# Designing an antibody Fv against UPF0434 protein CBD16_10100

The target is UPF0434 protein CBD16_10100, from Pseudomonadota.

Target sequence: MKKDSKDSFDVSLLDIIVCPVTKEKLSYDKKNNELLSSKANLAFPIKEGIPILLLEEARKISRS

Starting Fv, with heavy (HC) and light (LC) chains each numbered sequentially: VH: EVQLVESGGGLVQPGGSLRLSCAASGFNIFYALMNWVRQAPGKGLEWVSWIIIVADQMYYADSVKGRFTISRDNAKNSLSLQMNSLRDEDTAVYYCARRKLGYPGGGSMVWGQGTTVTVSS VL: DIQMTQSPSSVSASVGDRVTITCRASQGIRNGLAWYQQKPGKAPKFLIYAASSLQSGVPSRFSGSGSGTDFTLTISSLQPEDFATYYCLQYSTASHTFGGGTKVEIK

Modelled complex:
């Protein structure tokens, strides 16, 4: 609990931000600390609780 | 020390335009959730708009959609609100506010002192 | 948009009284609710976030409770500096919504 609250992403932001490509809701991957756009196959980093929704910062999610 | 200072308020006729500015110090607005909130004389608080610059996303209250534009002034660490097609009901004190993203202190706000906009014939 | 119904609109109270203010959301907002205090001519002062988390420097006589749709701000023993207007804010949706305010006045 202590560790999660110090580094936690505010999950309420999921209700107000969207994928910059698809404009659909993002999901939170707590294990990797990323926001996932499964339709776009992109994972956006969260740095210090801040969602970085820039395409150049996104990781591609592929079958590899 | 985190500070927000609003400017650009004034008297304008209905249908006119005005541009508000909010100078921020003590933090980088690129990584913040920035807000405009207004309060009409003798009335309650009304949220106007927010922007998360690093996410290139913004949202507007229905009462101002299509007339107001929230943006950042490049290189100045400042927030702007372009207000067009102003109406009597837009008369208010306009506050700039930062909602801190991320812990520690996530969800907390810092407010400016406000700038007054009067829309009157 | 989510409507926030705040009650009462005003309350007349004495120093030492327990004051309770409520906000009801038109749909579930989990714990995405904040409380603010505002004195005339001043910007609002942040008291509580996430329904129940007390901002640093806010006196412990202030407490918040609730989740979902029904939320309460309580001042356990009213002090002279607490006479002000109080607002709730839902920030759980993209369109943020303030309650109508509760003016706490000296009896």
């Amino acid at each position: 609990m202590k560790k999660d609250s110090k580094d936690s992403f505010d999950v309420s932001l999921l209700d107000i931000i969207v994928c910059p490509v698809t404009k659909e809701k993002l999901s939170y991957d707590k294990k990797n600390n990323e926001l996932l756009s499964s339709k776009a196959n992109l994972a956006f980093p969260i740095k210090e609780g801040i969602p970085i929704l820039l395409l150049e910062e996104a990781r591609k999610i592929s079958r590899s | 020390e985190v500070q927000l200072v609003e400017s650009g308020g004034g008297l304008v006729q209905p249908g006119g335009s005005l541009r508000l500015s909010c100078a921020a110090s003590g933090f980088n607005i690129f990584y913040a959730l920035m807000n405009w909130v207004r309060q009409a004389p003798g009335k309650g608080l009304e949220w106007v708009s927010w922007i998360i610059i690093v996410a290139d996303q913004m949202y507007y209250a229905d009462s101002v959609k299509g007339r107001f534009t929230i943006s950042r002034d490049n290189a100045k660490n400042s927030l702007s609100l372009q207000m067009n097609s102003l109406r009597d009901e837009d008369t208010a004190v306009y506050y700039c506010a930062r909602r801190k993203l991320g812990y520690p202190g996530g969800g907390s706000m810092v407010w400016g002192q406000g700038t007054t906009v009067t829309v009157s014939s | 948009d989510i409507q926030m119904t705040q009650s009462p609109s005003s309350v007349s109270a004495s120093v030492g009284d327990r004051v309770t203010i409520t906000c009801r959301a038109s749909q579930g907002i989990r714990n995405g609710l904040a409380w603010y205090q505002q004195k005339p001519g001043k910007a609002p002062k942040f008291l509580i976030y996430a329904a129940s988390s007390l901002q640093s420097g806010v006196p412990s006589r202030f407490s918040g409770s609730g989740s979902g749709t029904d939320f309460t701000l309580t001042i356990s023993s009213l002090q002279p500096e607490d006479f002000a207007t109080y607002y709730c804010l839902q920030y759980s949706t993209a369109s943020h919504t303030f309650g109508g305010g509760t003016k706490v006045e000296i009896k």

All the structures and binding effects that follow are computed, not measured.

## 1. HC W50->Y

HC W50, in CDR-H2, rests against target I16. Would tyrosine be a gain or a loss for binding?

Result: A predicted loss. Tyrosine still meets I16, but LC A94 loses its contact there, and new polar contacts elsewhere do not compensate. The larger tryptophan probably covers this hydrophobic residue better.

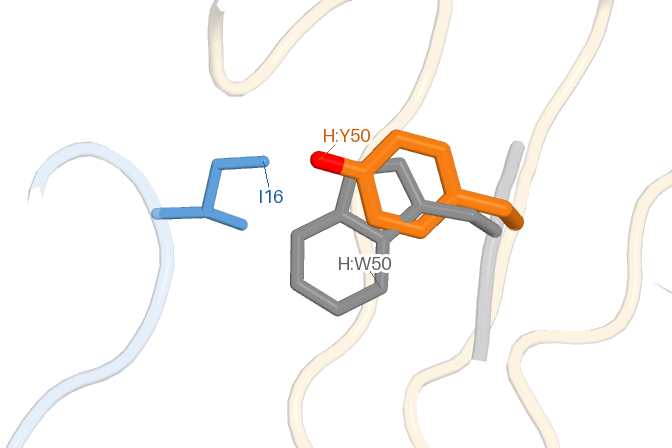
HC W50->Y beside target I16, with the old side chain gray, the new one orange and the target blue. In every panel, a dashed line is a polar contact in that particular model; only those that persist from model to model count as bonds in the text.

## 2. LC S92->R

LC S92, in CDR-L3, only grazes target S12, D15 and I16. Which direction does binding move with arginine?

Result: Upward, in the prediction, and this becomes the running best. Arginine lies against target D15 and forms a salt bridge with it, while LC R30 gains another. A longer side chain apparently helps by reaching this helical aspartate.

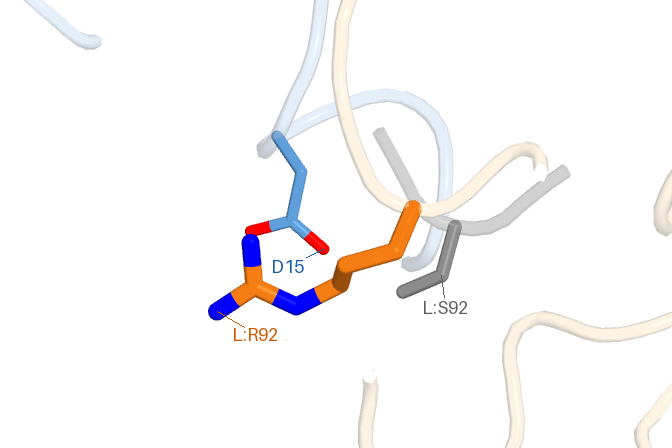
LC S92->R beside target D15.

## 3. HC V54->T

HC V54, in CDR-H2, sits against target I52. Is the threonine variant a stronger or weaker binder than the running best?

Result: Weaker, as modelled. Threonine keeps that contact and adds hydrogen bonds to the backbone of target P51 and L53. These may not repay the cost of taking its hydroxyl out of water.

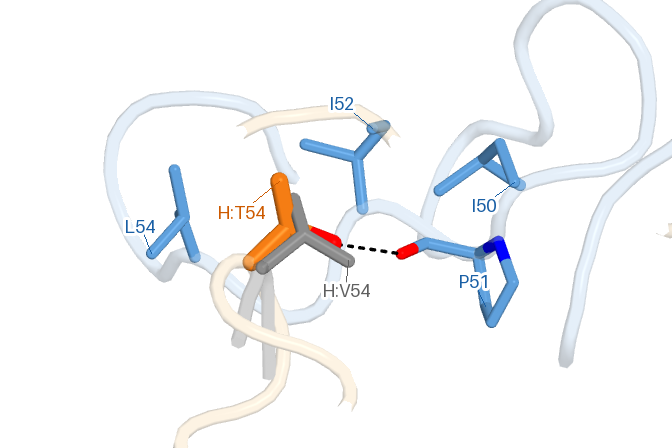
HC V54->T with target I50, P51, I52 and L54.

## 4. HC R99->T

HC R99, in CDR-H3, forms a salt bridge with target D10 and a hydrogen bond with target S12. True or false: threonine would cost the Fv some binding.

Result: True, and the predicted loss is large. No reliable bound structure emerges, so new contacts cannot be described. Short, neutral threonine presumably cannot replace arginine's reach and charge.

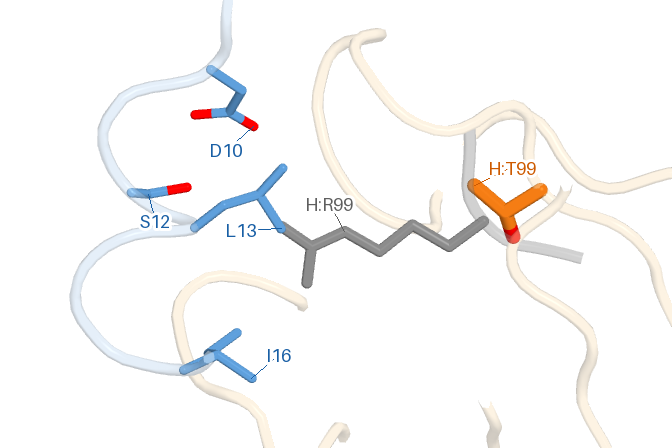
HC R99->T with target D10, S12, L13 and I16.

## 5. HC Y31->N/LC R92->N

HC Y31, in CDR-H1, covers target I50 and I52, while LC R92 pairs with target D15. Suppose someone swaps in asparagine at both. Would that be an upgrade?

Result: No, a steep predicted downgrade. HC N31 keeps only I50, and LC N92 scarcely reaches the helix. Smaller side chains probably leave both patches poorly covered, though the blame cannot be apportioned.

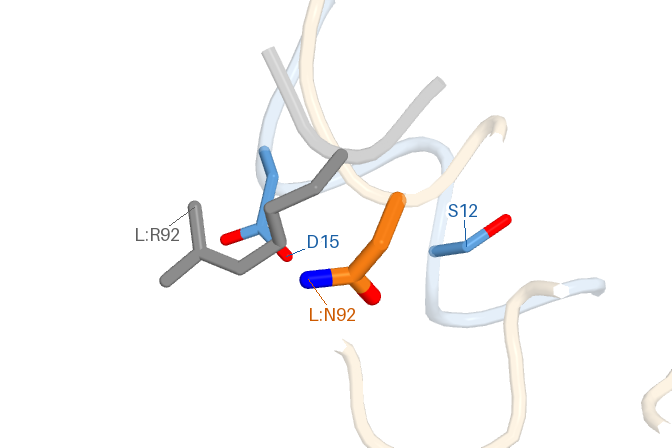
LC R92->N with target S12 and D15.

## 6. HC F30->Y/HC R99->N

HC F30, in CDR-H1, brushes target L54, and HC R99 holds target D10 and S12. Would tyrosine and asparagine, respectively, be a gain or a loss?

Result: A large computed loss, with no dependable placement of the Fv. Removing arginine is the likelier cause, given variant 4, but the tyrosine is not tested alone.

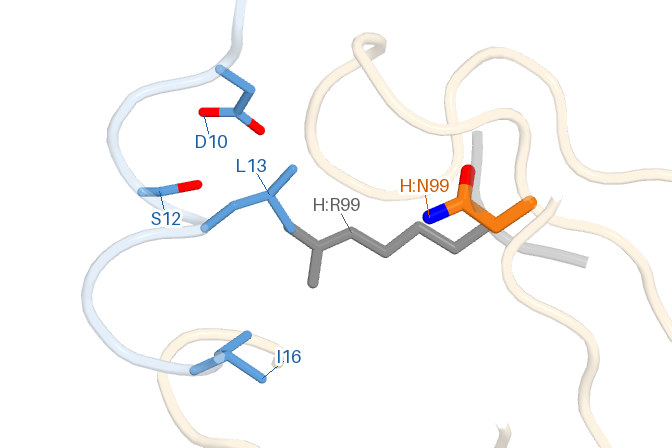
HC R99->N with target D10, S12, L13 and I16.

## 7. HC L33->I/LC R30->F

HC L33, in CDR-H1, lightly touches target L13 and I16. LC R30, in CDR-L1, has a salt bridge to target D15. Which direction does binding move with both substitutions?

Result: Sharply downward, as predicted, and the bound arrangement is uncertain. Phenylalanine cannot form the salt bridge, and isoleucine's branching may disturb local packing. Either could be responsible.

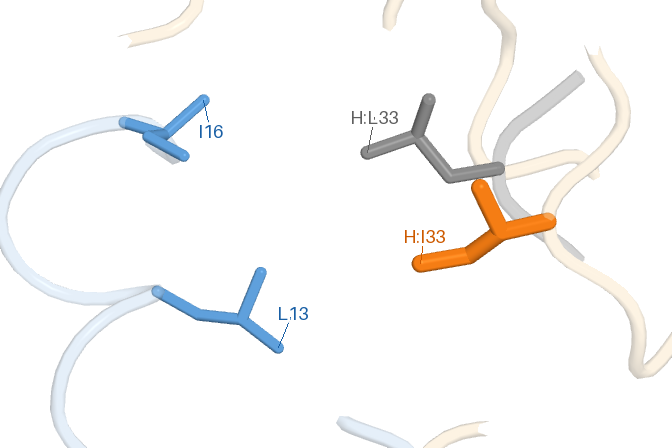
HC L33->I with target L13 and I16.

## 8. HC V54->N

HC V54 offers target I52 a nonpolar surface. Is the asparagine variant stronger or weaker than the running best?

Result: Weaker, by prediction. Asparagine hydrogen-bonds to the backbone of target P51 but gives up I52. Together with threonine, this suggests that hydrophobic packing is worth more here than a side-chain hydrogen bond.

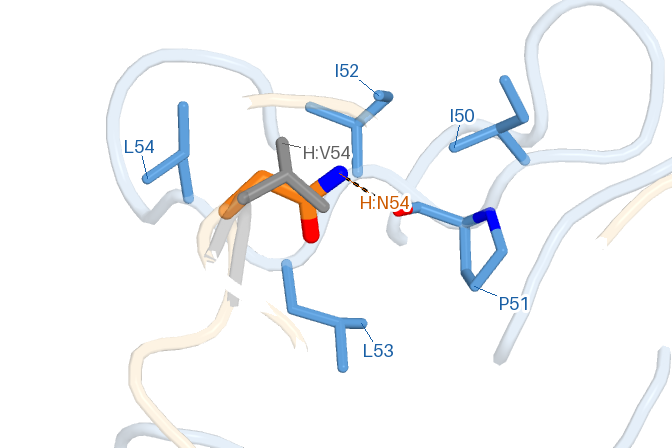
HC V54->N with target I50 through L54.

## 9. HC R99->H

HC R99 reaches target D10 and S12. True or false: histidine, another hydrogen-bond donor, would cost some binding.

Result: True, much of the predicted binding is lost, and no trustworthy complex emerges. Histidine is shorter and mostly uncharged at neutral pH, so, like threonine and asparagine, it probably cannot replace the salt bridge.

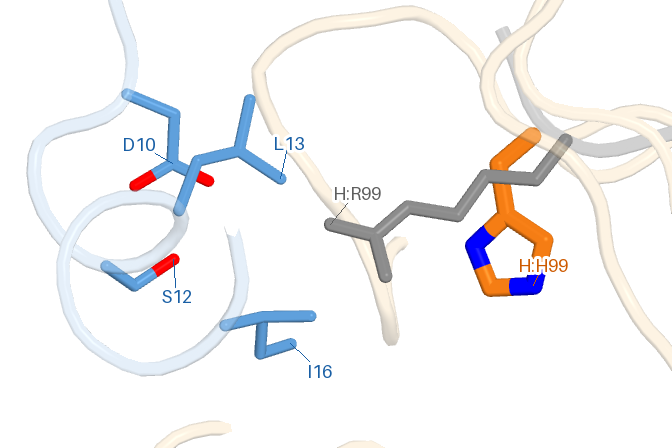
HC R99->H with target D10, S12, L13 and I16.

## 10. LC G32->V

LC G32, in CDR-L1, has no consistent contact with the target. Suppose valine takes its place. Would that be an upgrade?

Result: Yes, a predicted upgrade, and the new running best. Valine settles against target S12, plausibly filling space that glycine leaves empty. LC R92 loses its packing against target D15 but keeps the salt bridge.

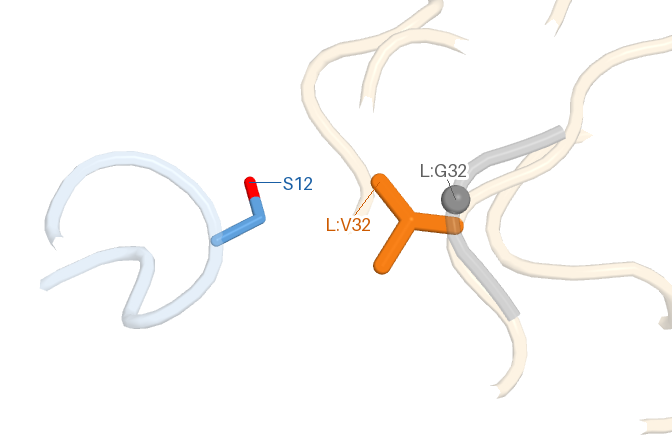
LC G32->V beside target S12.

## 11. HC Q57->Y/HC P104->K

HC Q57, in CDR-H2, touches target V18 and hydrogen-bonds to its backbone. HC P104, in CDR-H3, skims target S8 and D10. Would these substitutions be a gain or a loss?

Result: A large predicted loss. Tyrosine lies against target I17 and V18 without the hydrogen bond, lysine finds no lasting partner, and HC R99 releases target S12. The missing backbone bond and a loop loosened by losing proline could both contribute.

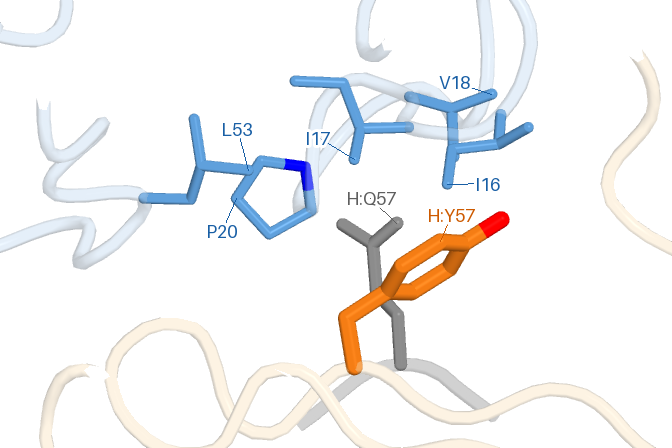
HC Q57->Y with target I16, I17, V18, P20 and L53.

## 12. HC I53->L/HC G102->N

HC I53, in CDR-H2, makes no stable target contact. HC G102, in CDR-H3, grazes target K6, S8 and E48 through I50. Which direction does binding move with this pair?

Result: Upward, as computed, and both substitutions join the running best. Asparagine nestles against target D7, G49 and I50 and hydrogen-bonds to the E48 backbone. Leucine only brushes target L54, but neighbouring HC V54 gains a backbone hydrogen bond with target L53. Filling a gap and adjusting CDR-H2 may both help; neither is isolated.

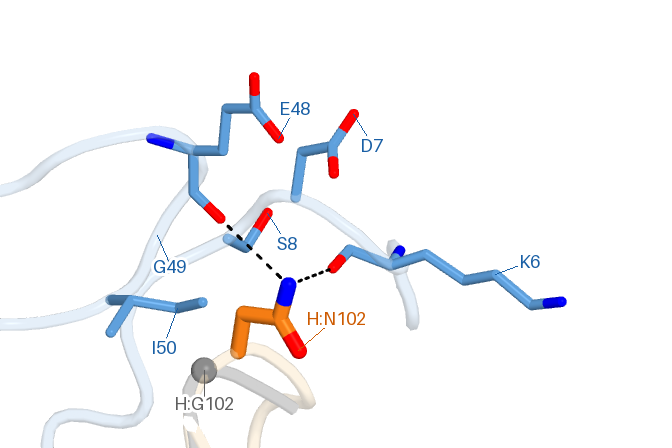
HC G102->N with target K6 through S8 and E48 through I50.

## 13. HC Y103->K/LC R92->Y

HC Y103, in CDR-H3, leans on target D4, and LC R92 pairs with target D15. Is this variant stronger or weaker than the running best?

Result: Neither; it is predicted about on par and is not kept. Lysine leaves D4 and only skims target S8 and D10. LC Y92 packs against D15, which may stand in for the salt bridge, although opposing effects could also cancel.

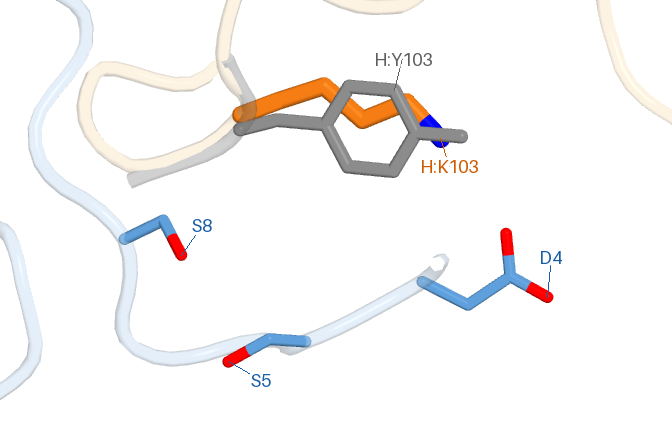
HC Y103->K with target D4, S5 and S8.

## 14. HC K100->Y/HC N102->W

In CDR-H3, HC K100 sits near the likewise positive target K6, while HC N102 contacts target D7 and E48 through I50. True or false: these aromatic substitutions would cost binding.

Result: True, with a large predicted loss despite removing the like-charge pairing. Tyrosine makes no lasting contact, and tryptophan keeps only target G49 and I50. The loop also loses contacts with target S8, D10 and S12, suggesting that the added bulk displaces it.

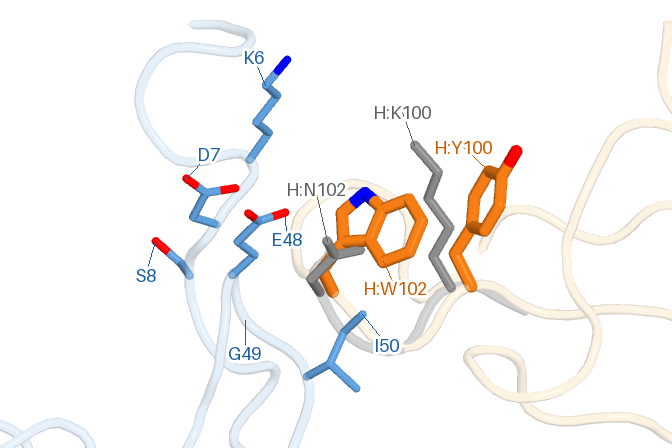
HC K100->Y/HC N102->W with target K6 through S8 and E48 through I50.

## 15. HC Y103->V/LC T93->S

HC Y103 rests on target D4, and LC T93, in CDR-L3, just reaches target I16. Suppose valine and serine replace them. Would that be an upgrade?

Result: No, the prediction is more of a wash, and the running best stands. Valine leaves D4, serine still grazes I16, and HC R99 loses its bond to target S12. New packing elsewhere, including HC F30 on target L54 and LC A94 on target I16, may compensate.

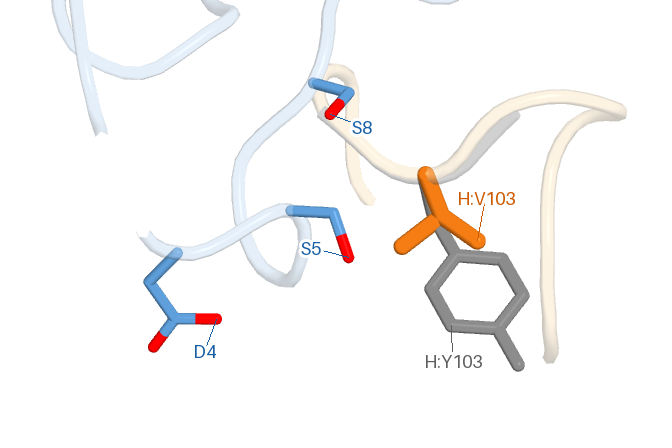
HC Y103->V with target D4, S5 and S8.

## 16. HC D56->W

HC D56, in CDR-H2, has only a glancing contact with target L54. Would tryptophan be a gain or a loss?

Result: Neither one, as modelled, so aspartate stays. Tryptophan finds no consistent partner on the target, which probably explains why its size buys nothing.

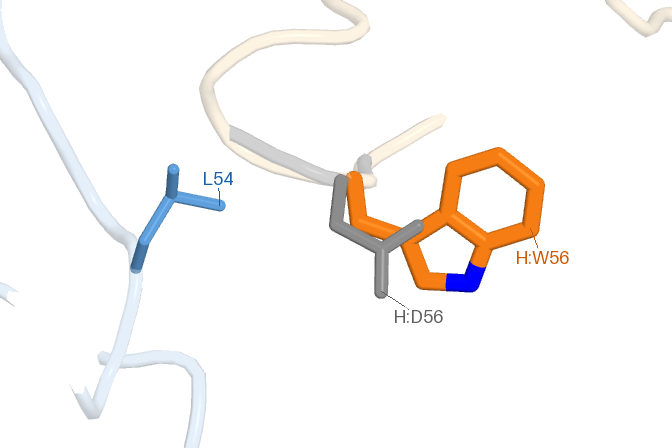
HC D56->W beside target L54.

## What the target wants from a binder

The overall best is variant 12, carrying HC I53->L/HC G102->N/LC G32->V/LC S92->R. It is predicted to bind far better than the start.

Final sequence: VH: EVQLVESGGGLVQPGGSLRLSCAASGFNIFYALMNWVRQAPGKGLEWVSWIILVADQMYYADSVKGRFTISRDNAKNSLSLQMNSLRDEDTAVYYCARRKLNYPGGGSMVWGQGTTVTVSS VL: DIQMTQSPSSVSASVGDRVTITCRASQGIRNVLAWYQQKPGKAPKFLIYAASSLQSGVPSRFSGSGSGTDFTLTISSLQPEDFATYYCLQYRTASHTFGGGTKVEIK

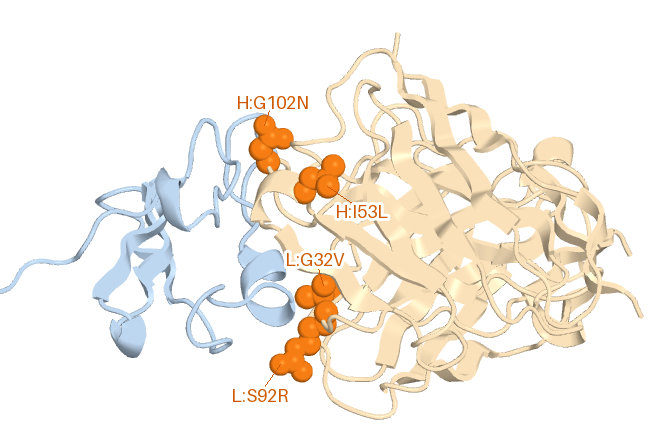
The final complex, with the target pale blue, the binder pale orange and side chains that differ from the start as orange spheres.

The predictions most clearly favor arginine at HC 99, facing target D10. At target D15 they favor LC R30 and a long side chain at LC 92, either arginine or perhaps tyrosine.

They favor nonpolar or aromatic packing from HC W50 on target I16, HC V54 on target I52, HC Y31 on target I50 and LC V32 on target S12. HC A55 and L101 cover target L53 and L13, respectively, but are untested. The amides HC Q57 and N102 appear suited to the target backbone at V18 and E48, though that evidence comes from paired substitutions.

HC 56, HC 103 and LC 93 seem tolerant of change. The predictions argue against replacing HC R99, shrinking HC W50, making HC 54 polar, or putting bulky aromatics at HC 100 and 102 together.